Designing a minibinder against a VRR-NUC domain protein

The target was a VRR-NUC domain-containing protein from Fusobacteriaceae, or possibly one domain of it.

Target sequence: MKETDIQAAIITYLGILENQGKVWFSRLNNIPPVNKGTDGKMVFRKLPRGCKKGIPDILIISKGRTIAMEVKTPTGKQSKEQKLVEESFKKQGQEYHVVRSLEDAIKVVGHVV

Starting binder sequence: MSEREFDRLERRAERAFEDARRRRARNPGIQDDIETLYKAFKRLAKSARSDGDFDEFRSQFRIFMDLLAELARAQ

Folding the sequences together gives this model.
Amino acid sequence: MKETDIQAAIITYLGILENQGKVWFSRLNNIPPVNKGTDGKMVFRKLPRGCKKGIPDILIISKGRTIAMEVKTPTGKQSKEQKLVEESFKKQGQEYHVVRSLEDAIKVVGHVV
Amino acid sequence: MSEREFDRLERRAERAFEDARRRRARNPGIQDDIETLYKAFKRLAKSARSDGDFDEFRSQFRIFMDLLAELARAQ
Repeated sequence: MKETDIQAAIITYLGILENQGKVWFSRLNNIPPVNKGTDGKMVFRKLPRGCKKGIPDILIISKGRTIAMEVKTPTGKQSKEQKLVEESFKKQGQEYHVVRSLEDAIKVVGHVV
Repeated sequence: MSEREFDRLERRAERAFEDARRRRARNPGIQDDIETLYKAFKRLAKSARSDGDFDEFRSQFRIFMDLLAELARAQ
């Protein structure tokens, strides 16, 4: 499965749980804005202040838990920036999980549909 | 599990997704969710057939069918 397919299935699962009132969740998006250059090519603008590289894909809040979730394929690697973010969460005593399947995500969240 | 059982479960899933699609959703977001889930399921099935890891397919199959059933009820 592609990483984007795994993430989409997890978002579907979380959406069902949110409709049941069991979680709040959001995708975290840190894509630089782009402008069209004078030659028609896309030009990336730098991220605003306070934005970080390597932020988790998903933030989940479930009664007393705040959960960062990073989605990877079974063989996918975290970037250096993602590993630094993971370390930072753990230093603050917050949950950070790398998941590689929908089943992994369900085990982390602890709710079946 | 055997390849024969895998084929039966895959066919059962295909029928369930077809039935869910035939129910015309009032909410376009639910139809999009069904299609998203179907794409993920097809890639899971393709991966299982390529790798011969039918036990992993079986463990995730039930999860996918439960999600589909919940989406179908929301239509």

All structures and binding effects described here were predicted by computation, and none was measured.

The first design changed the binder's Glu70 to Asp and Ala74 to Leu. Predicted affinity was far lower than for the starting binder, which remained the parent, the design on which new swaps were made. Glu70 had rested against target Ile16 and Val113, while Ala74 had no steady contact. The variant could not be placed reliably, so contacts could not explain the loss.

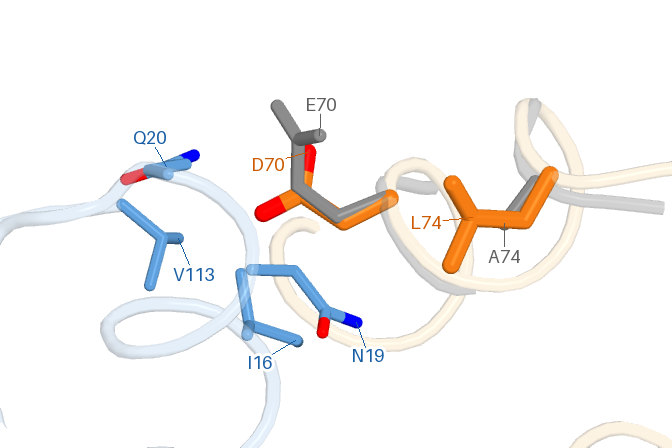
Glu70 to Asp and Ala74 to Leu, overlaid on the parent's pose near target Ile16, Asn19, Gln20 and Val113, with old side chains gray, new ones orange and target residues blue. Only one of the repeated predictions is pictured each time, with dashes for its possible hydrogen bonds; the description keeps to bonds found in a majority of the models.

Phe61 to Lys with Glu70 to Asp left predicted affinity about the same, and the parent stayed. Position 61 had no steady contact either way. The binder shifted, and Asp70 lay against target Val112. Since Asp70 was tolerated here, Leu74 may have contributed to the previous loss.

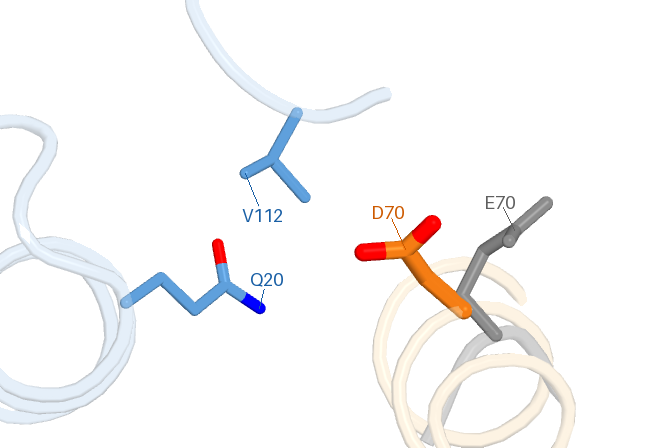
Glu70 to Asp near target Gln20 and Val112, with the parent overlaid on the new pose.

Gln60 to Glu with Ile63 to Val was predicted to boost binding greatly, and this design became the parent. Gln60, on the binder's third helix, had only grazed target Ser101 and Leu102. Glu60 settled against both and hydrogen-bonded to the backbone of target Leu102 and Glu103. A carboxylate suits the exposed backbone amides at the start of a helix, which plausibly outweighed repulsion from Glu103. The smaller Val63 kept contact with target Leu102 and Glu103 but lost Ile106. The binder also shifted, bringing its Asp33 to target Ile16 and Asn19. Neither swap was tested alone.

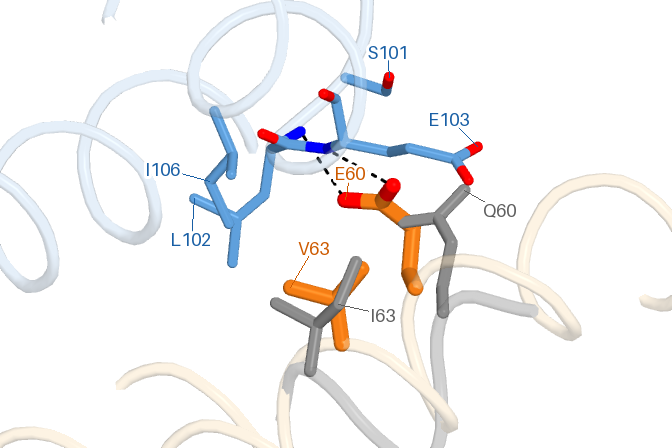
Gln60 to Glu and Ile63 to Val beside target Ser101, Leu102, Glu103 and Ile106.

Gly29 to Gln with Glu70 to Gln came out ahead in the prediction, and both swaps were carried into the new parent. Gln29 reached target Asn19, where glycine had made no steady contact. Glu70 had touched only target Val113, whereas Gln70 also met Val112 and hydrogen-bonded to the Val113 backbone. A neutral amide may suit the target's C-terminus better than an acid, though either swap could have supplied the gain. Binder Phe57 also picked up target Met1.

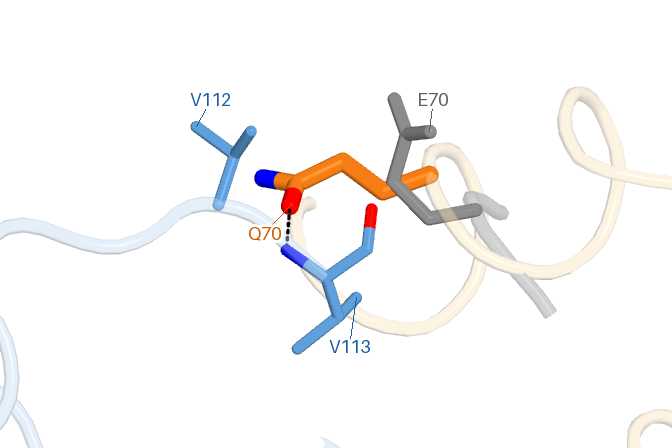
Glu70 to Gln beside target Val112 and Val113.

With Glu56 to Phe and Glu60 to Trp, predicted affinity decreased sharply, and the parent was kept. Position 56 moved from target Pro74 to Met1. Trp60 lay against target Ala9 and Leu102 without the glutamate's backbone hydrogen bonds, and binder Arg43 lost its salt bridge to target Asp5. Added hydrophobic contact apparently could not replace these polar links.

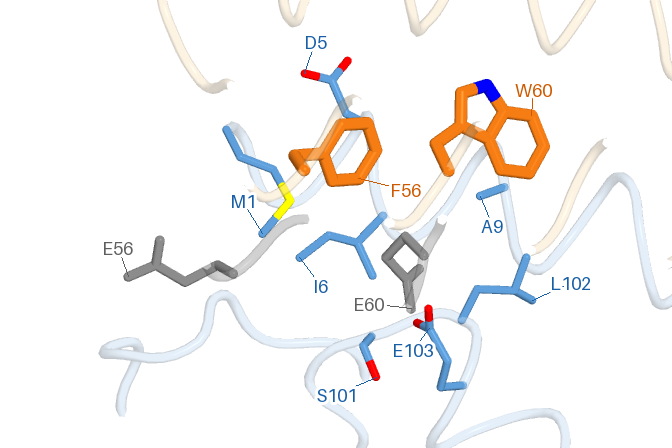
Glu56 to Phe and Glu60 to Trp among target residues including Met1, Ala9, Leu102 and Glu103.

Changing Gln29 to Thr and Ala48 to Val gave a much poorer predicted binder than the parent. The two positions still touched target Asn19 and Met1, respectively. However, binder Asp51 lost its salt bridge to target Lys2, and binder Asp53 and Phe57 let go of Met1. The branched valine may have disturbed the fit around the target's N-terminus.

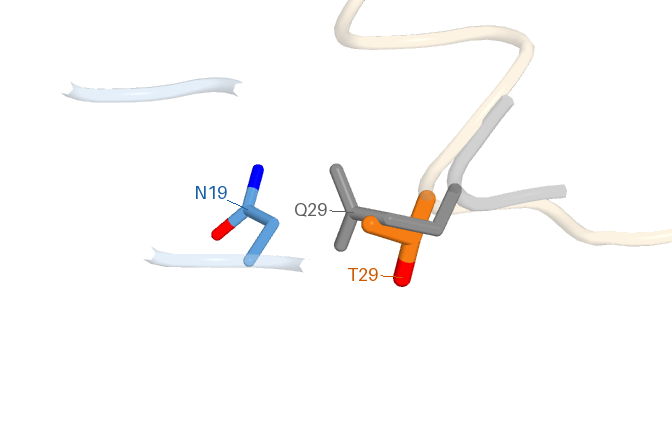
Gln29 to Thr beside target Asn19.

Glu56 to Met with Phe57 to Met came out about level in the prediction and was not adopted. Met56 kept target Pro74 and added target Met1, which Met57 touched as phenylalanine had. The aromatic ring therefore seemed dispensable, at least in this pairing.

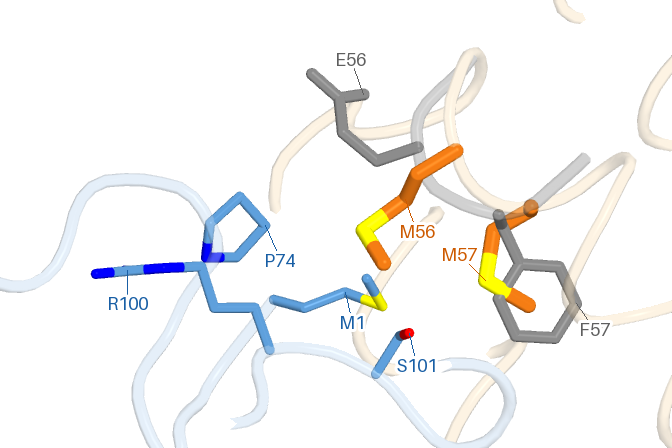
Glu56 to Met and Phe57 to Met near target Met1, Pro74, Arg100 and Ser101.

Asp53 to Ile with Leu67 to Met was predicted to diminish binding greatly. Asp53, in a binder loop, had hydrogen-bonded to the backbone of target Met1. Isoleucine's side chain cannot make that bond and only brushed the residue. Met67 kept target Tyr13 and Val113 but lost Ile106, so either swap could have been costly.

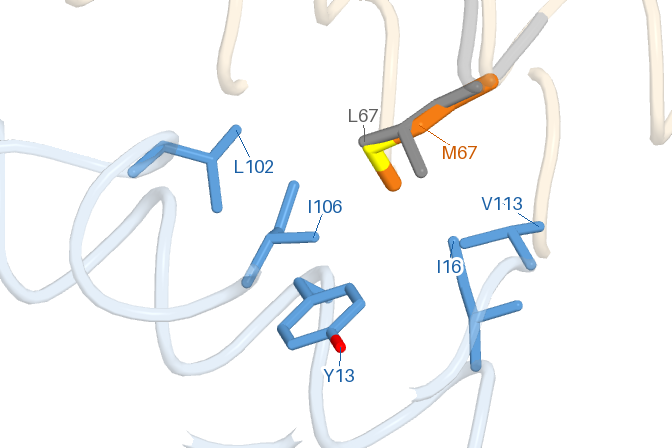
Leu67 to Met among target Tyr13, Ile16, Leu102, Ile106 and Val113.

The design carrying Ser47 to Asp and Arg62 to Lys fell far behind the parent in the prediction. Ser47 had hydrogen-bonded to target Asp5 and the Lys2 backbone. In a shifted pose, Asp47 bonded to the target's Met1 backbone instead, perhaps repelled by Asp5. Lys62, although still positive, did not keep arginine's salt bridge to target Glu103.

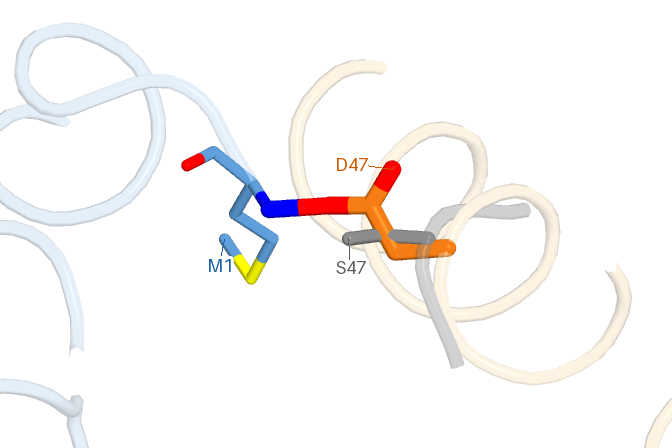
Ser47 to Asp near target Met1, with the parent overlaid on the new pose.

For Phe57 to Val with Arg62 to Asn, predicted affinity was much lower. Val57 still touched target Met1, but the short, neutral Asn62 lost contact with target Glu103. Binder Leu44 also came away from target Asp5 and Ile6. The missing salt bridge was a plausible cause, though it was not isolated.

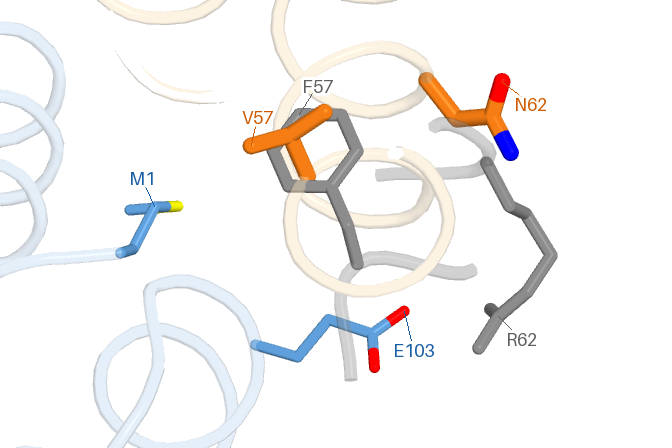
Phe57 to Val and Arg62 to Asn with target Met1 and Glu103.

Swapping Asp51 to Trp and Leu71 to Phe produced a large decrease in predicted affinity. Asp51 had made a hydrogen bond to the target's Met1 backbone and a salt bridge to Lys2, while tryptophan merely leaned on both residues. Phe71 kept target Ile16 but lost Val113. Charge pairing probably served the target's N-terminus better than bulk.

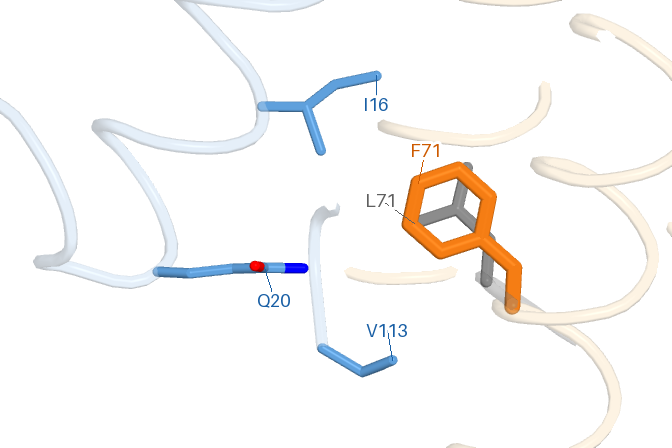
Leu71 to Phe near target Ile16, Gln20 and Val113.

Asp53 to Phe with Leu71 to Tyr made a far poorer predicted binder. Phe53 gave up the hydrogen bond to target Met1 and found no steady partner. Tyr71 left target Ile16 and lay on Val112 and Val113, while binder Gln29 and Asp33 lost target Asn19. Both ends of the interface appeared to suffer.

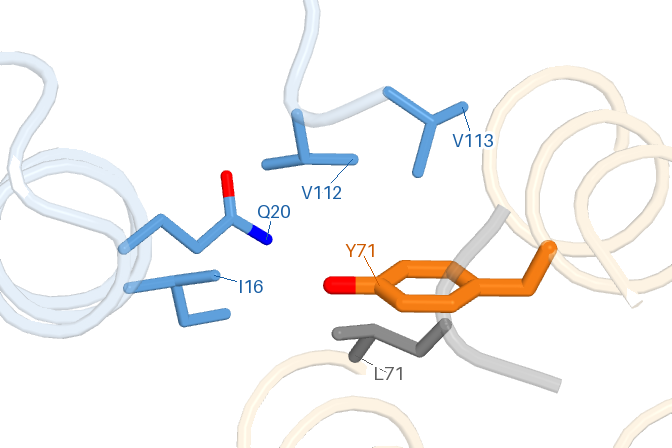
Leu71 to Tyr near target Ile16, Gln20, Val112 and Val113.

Ala40 to Glu with Gln70 to Leu came out far behind in the prediction. Ala40 had sat against target Thr12, and Gln70 had bonded to the target's Val113 backbone. Glutamate may have been too large or too polar there, and leucine has no side-chain amide, but without a dependable model of the complex these explanations remained guesses.

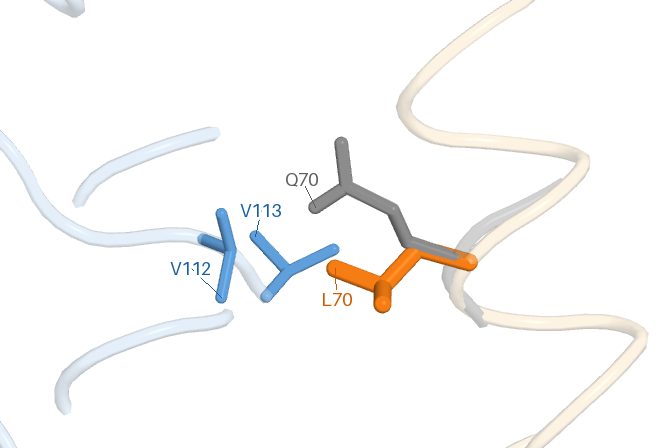
Gln70 to Leu, overlaid on the parent's pose beside target Val112 and Val113.

With Ala48 to Phe and Phe64 to Leu, predicted affinity was far lower. In the parent, Ala48 touched target Met1 and Phe64 touched target Leu102. No trustworthy binding arrangement emerged, so crowding at position 48 could not be distinguished from lost packing at 64.

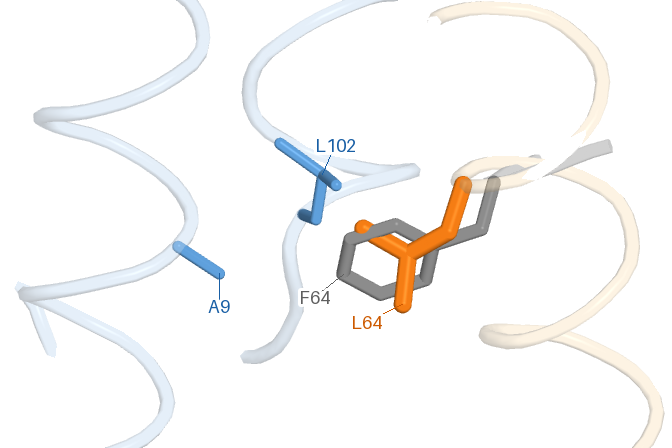
Phe64 to Leu near target Ala9 and Leu102.

Arg43 to Asn together with Ala48 to Tyr was predicted to diminish binding sharply. Arg43 had lain along target Asp5 and Ala8 and formed a salt bridge with Asp5, which asparagine scarcely reached. Tyr48 still met target Met1, but binder Asp51 and Asp53 lost their respective links to target Lys2 and Met1. The same links had gone with Val48, suggesting little spare room there.

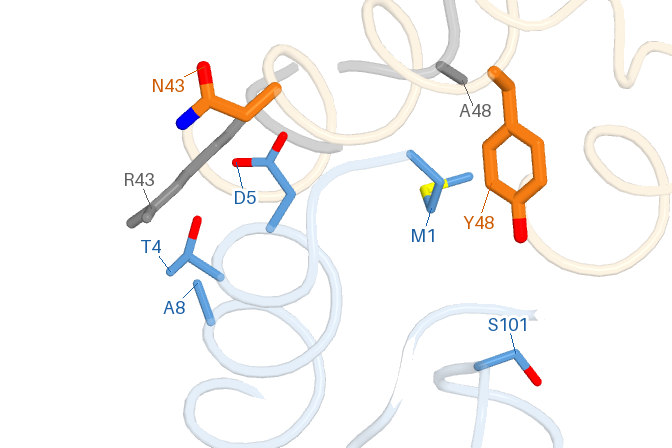
Arg43 to Asn and Ala48 to Tyr near target Met1, Thr4, Asp5, Ala8 and Ser101.

After Ser47 to Arg and Arg62 to Asn, predicted affinity decreased greatly. Arg47 gained a salt bridge to target Asp5, but it lost serine's hydrogen bonds and put a positive charge near target Lys2. Asn62 again failed to hold target Glu103. The new ion pair apparently did not repay these combined costs.

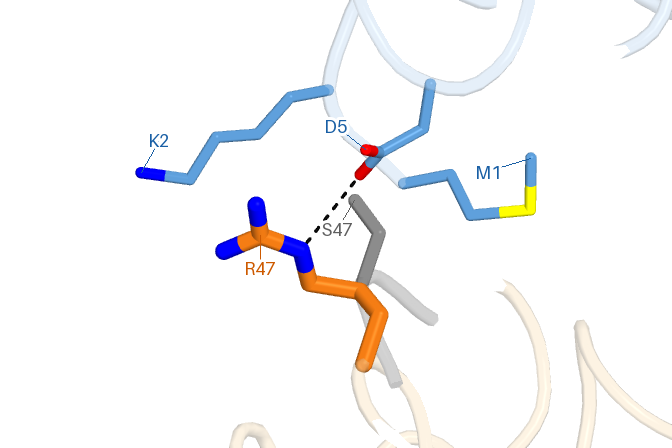
Ser47 to Arg beside target Met1, Lys2 and Asp5.

Asp33 to Ser with Gln70 to Asn yielded a much poorer predicted binder. Ser33 stayed on target Ile16 but lost the hydrogen bond to Asn19. Asn70 still touched target Val113, without the backbone bond or the Val112 contact. Both replacements were polar but shorter, which suggested that reach mattered.

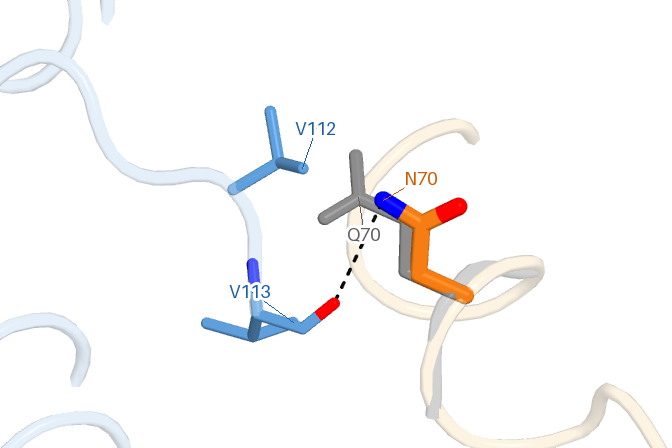
Gln70 to Asn beside target Val112 and Val113.

Ala40 to Val with Val63 to Arg came out far behind the parent in the prediction. Position 40 moved from target Thr12 to Asp5, and Arg63 lay on target Leu102 and Ile106 without pairing with Glu103. The binder shifted and its Gln29 and Asp33 lost target Asn19, possibly because the larger side chains did not fit the earlier pose.

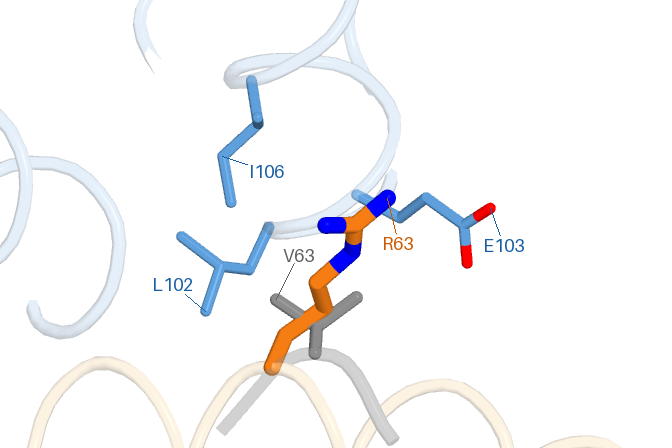
Val63 to Arg beside target Leu102, Glu103 and Ile106.

The best design overall carried Gly29 to Gln, Gln60 to Glu, Ile63 to Val and Glu70 to Gln. Its interface was modelled with confidence, and its predicted affinity was far higher than the starting binder's.

Final binder sequence: MSEREFDRLERRAERAFEDARRRRARNPQIQDDIETLYKAFKRLAKSARSDGDFDEFRSEFRVFMDLLAQLARAQ

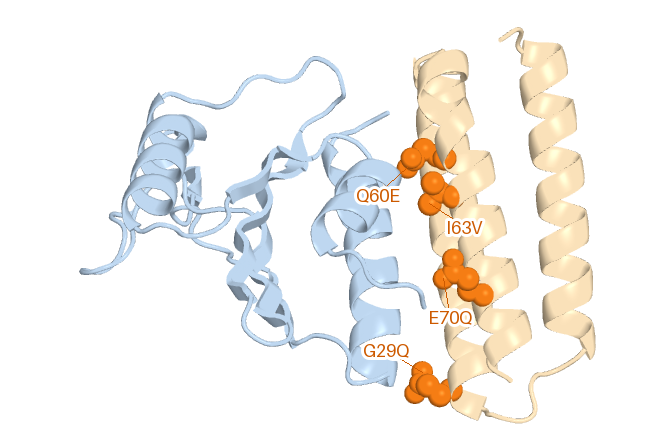
The final complex, with the target pale blue, the binder pale orange and side chains that differ from the start as orange spheres.

The predictions favored a binder that gripped the target's exposed backbone with polar side chains of suitable length: Glu60 at target Leu102 and Glu103, Gln70 at target Val113, and Ser47, Asp51 and Asp53 at the target's N-terminus. They also favored binder Arg43 and Arg62 opposite target Asp5 and Glu103, and binder Gln29 and Asp33 beside target Asn19. Hydrophobic binder residues Val63, Phe64, Leu67 and Leu71 covered the target patch formed by Tyr13, Ile16, Leu102, Ile106 and Val113, while binder positions 56 and 57 accepted a pair of methionines.

The predictions disfavored enlarging binder Ala40 or Ala48, putting a charge at 47 or an aromatic ring at 71, and trading the hydrogen-bonding side chains for shorter or hydrophobic ones. Because the swaps came in pairs, these preferences for individual positions remained inferences.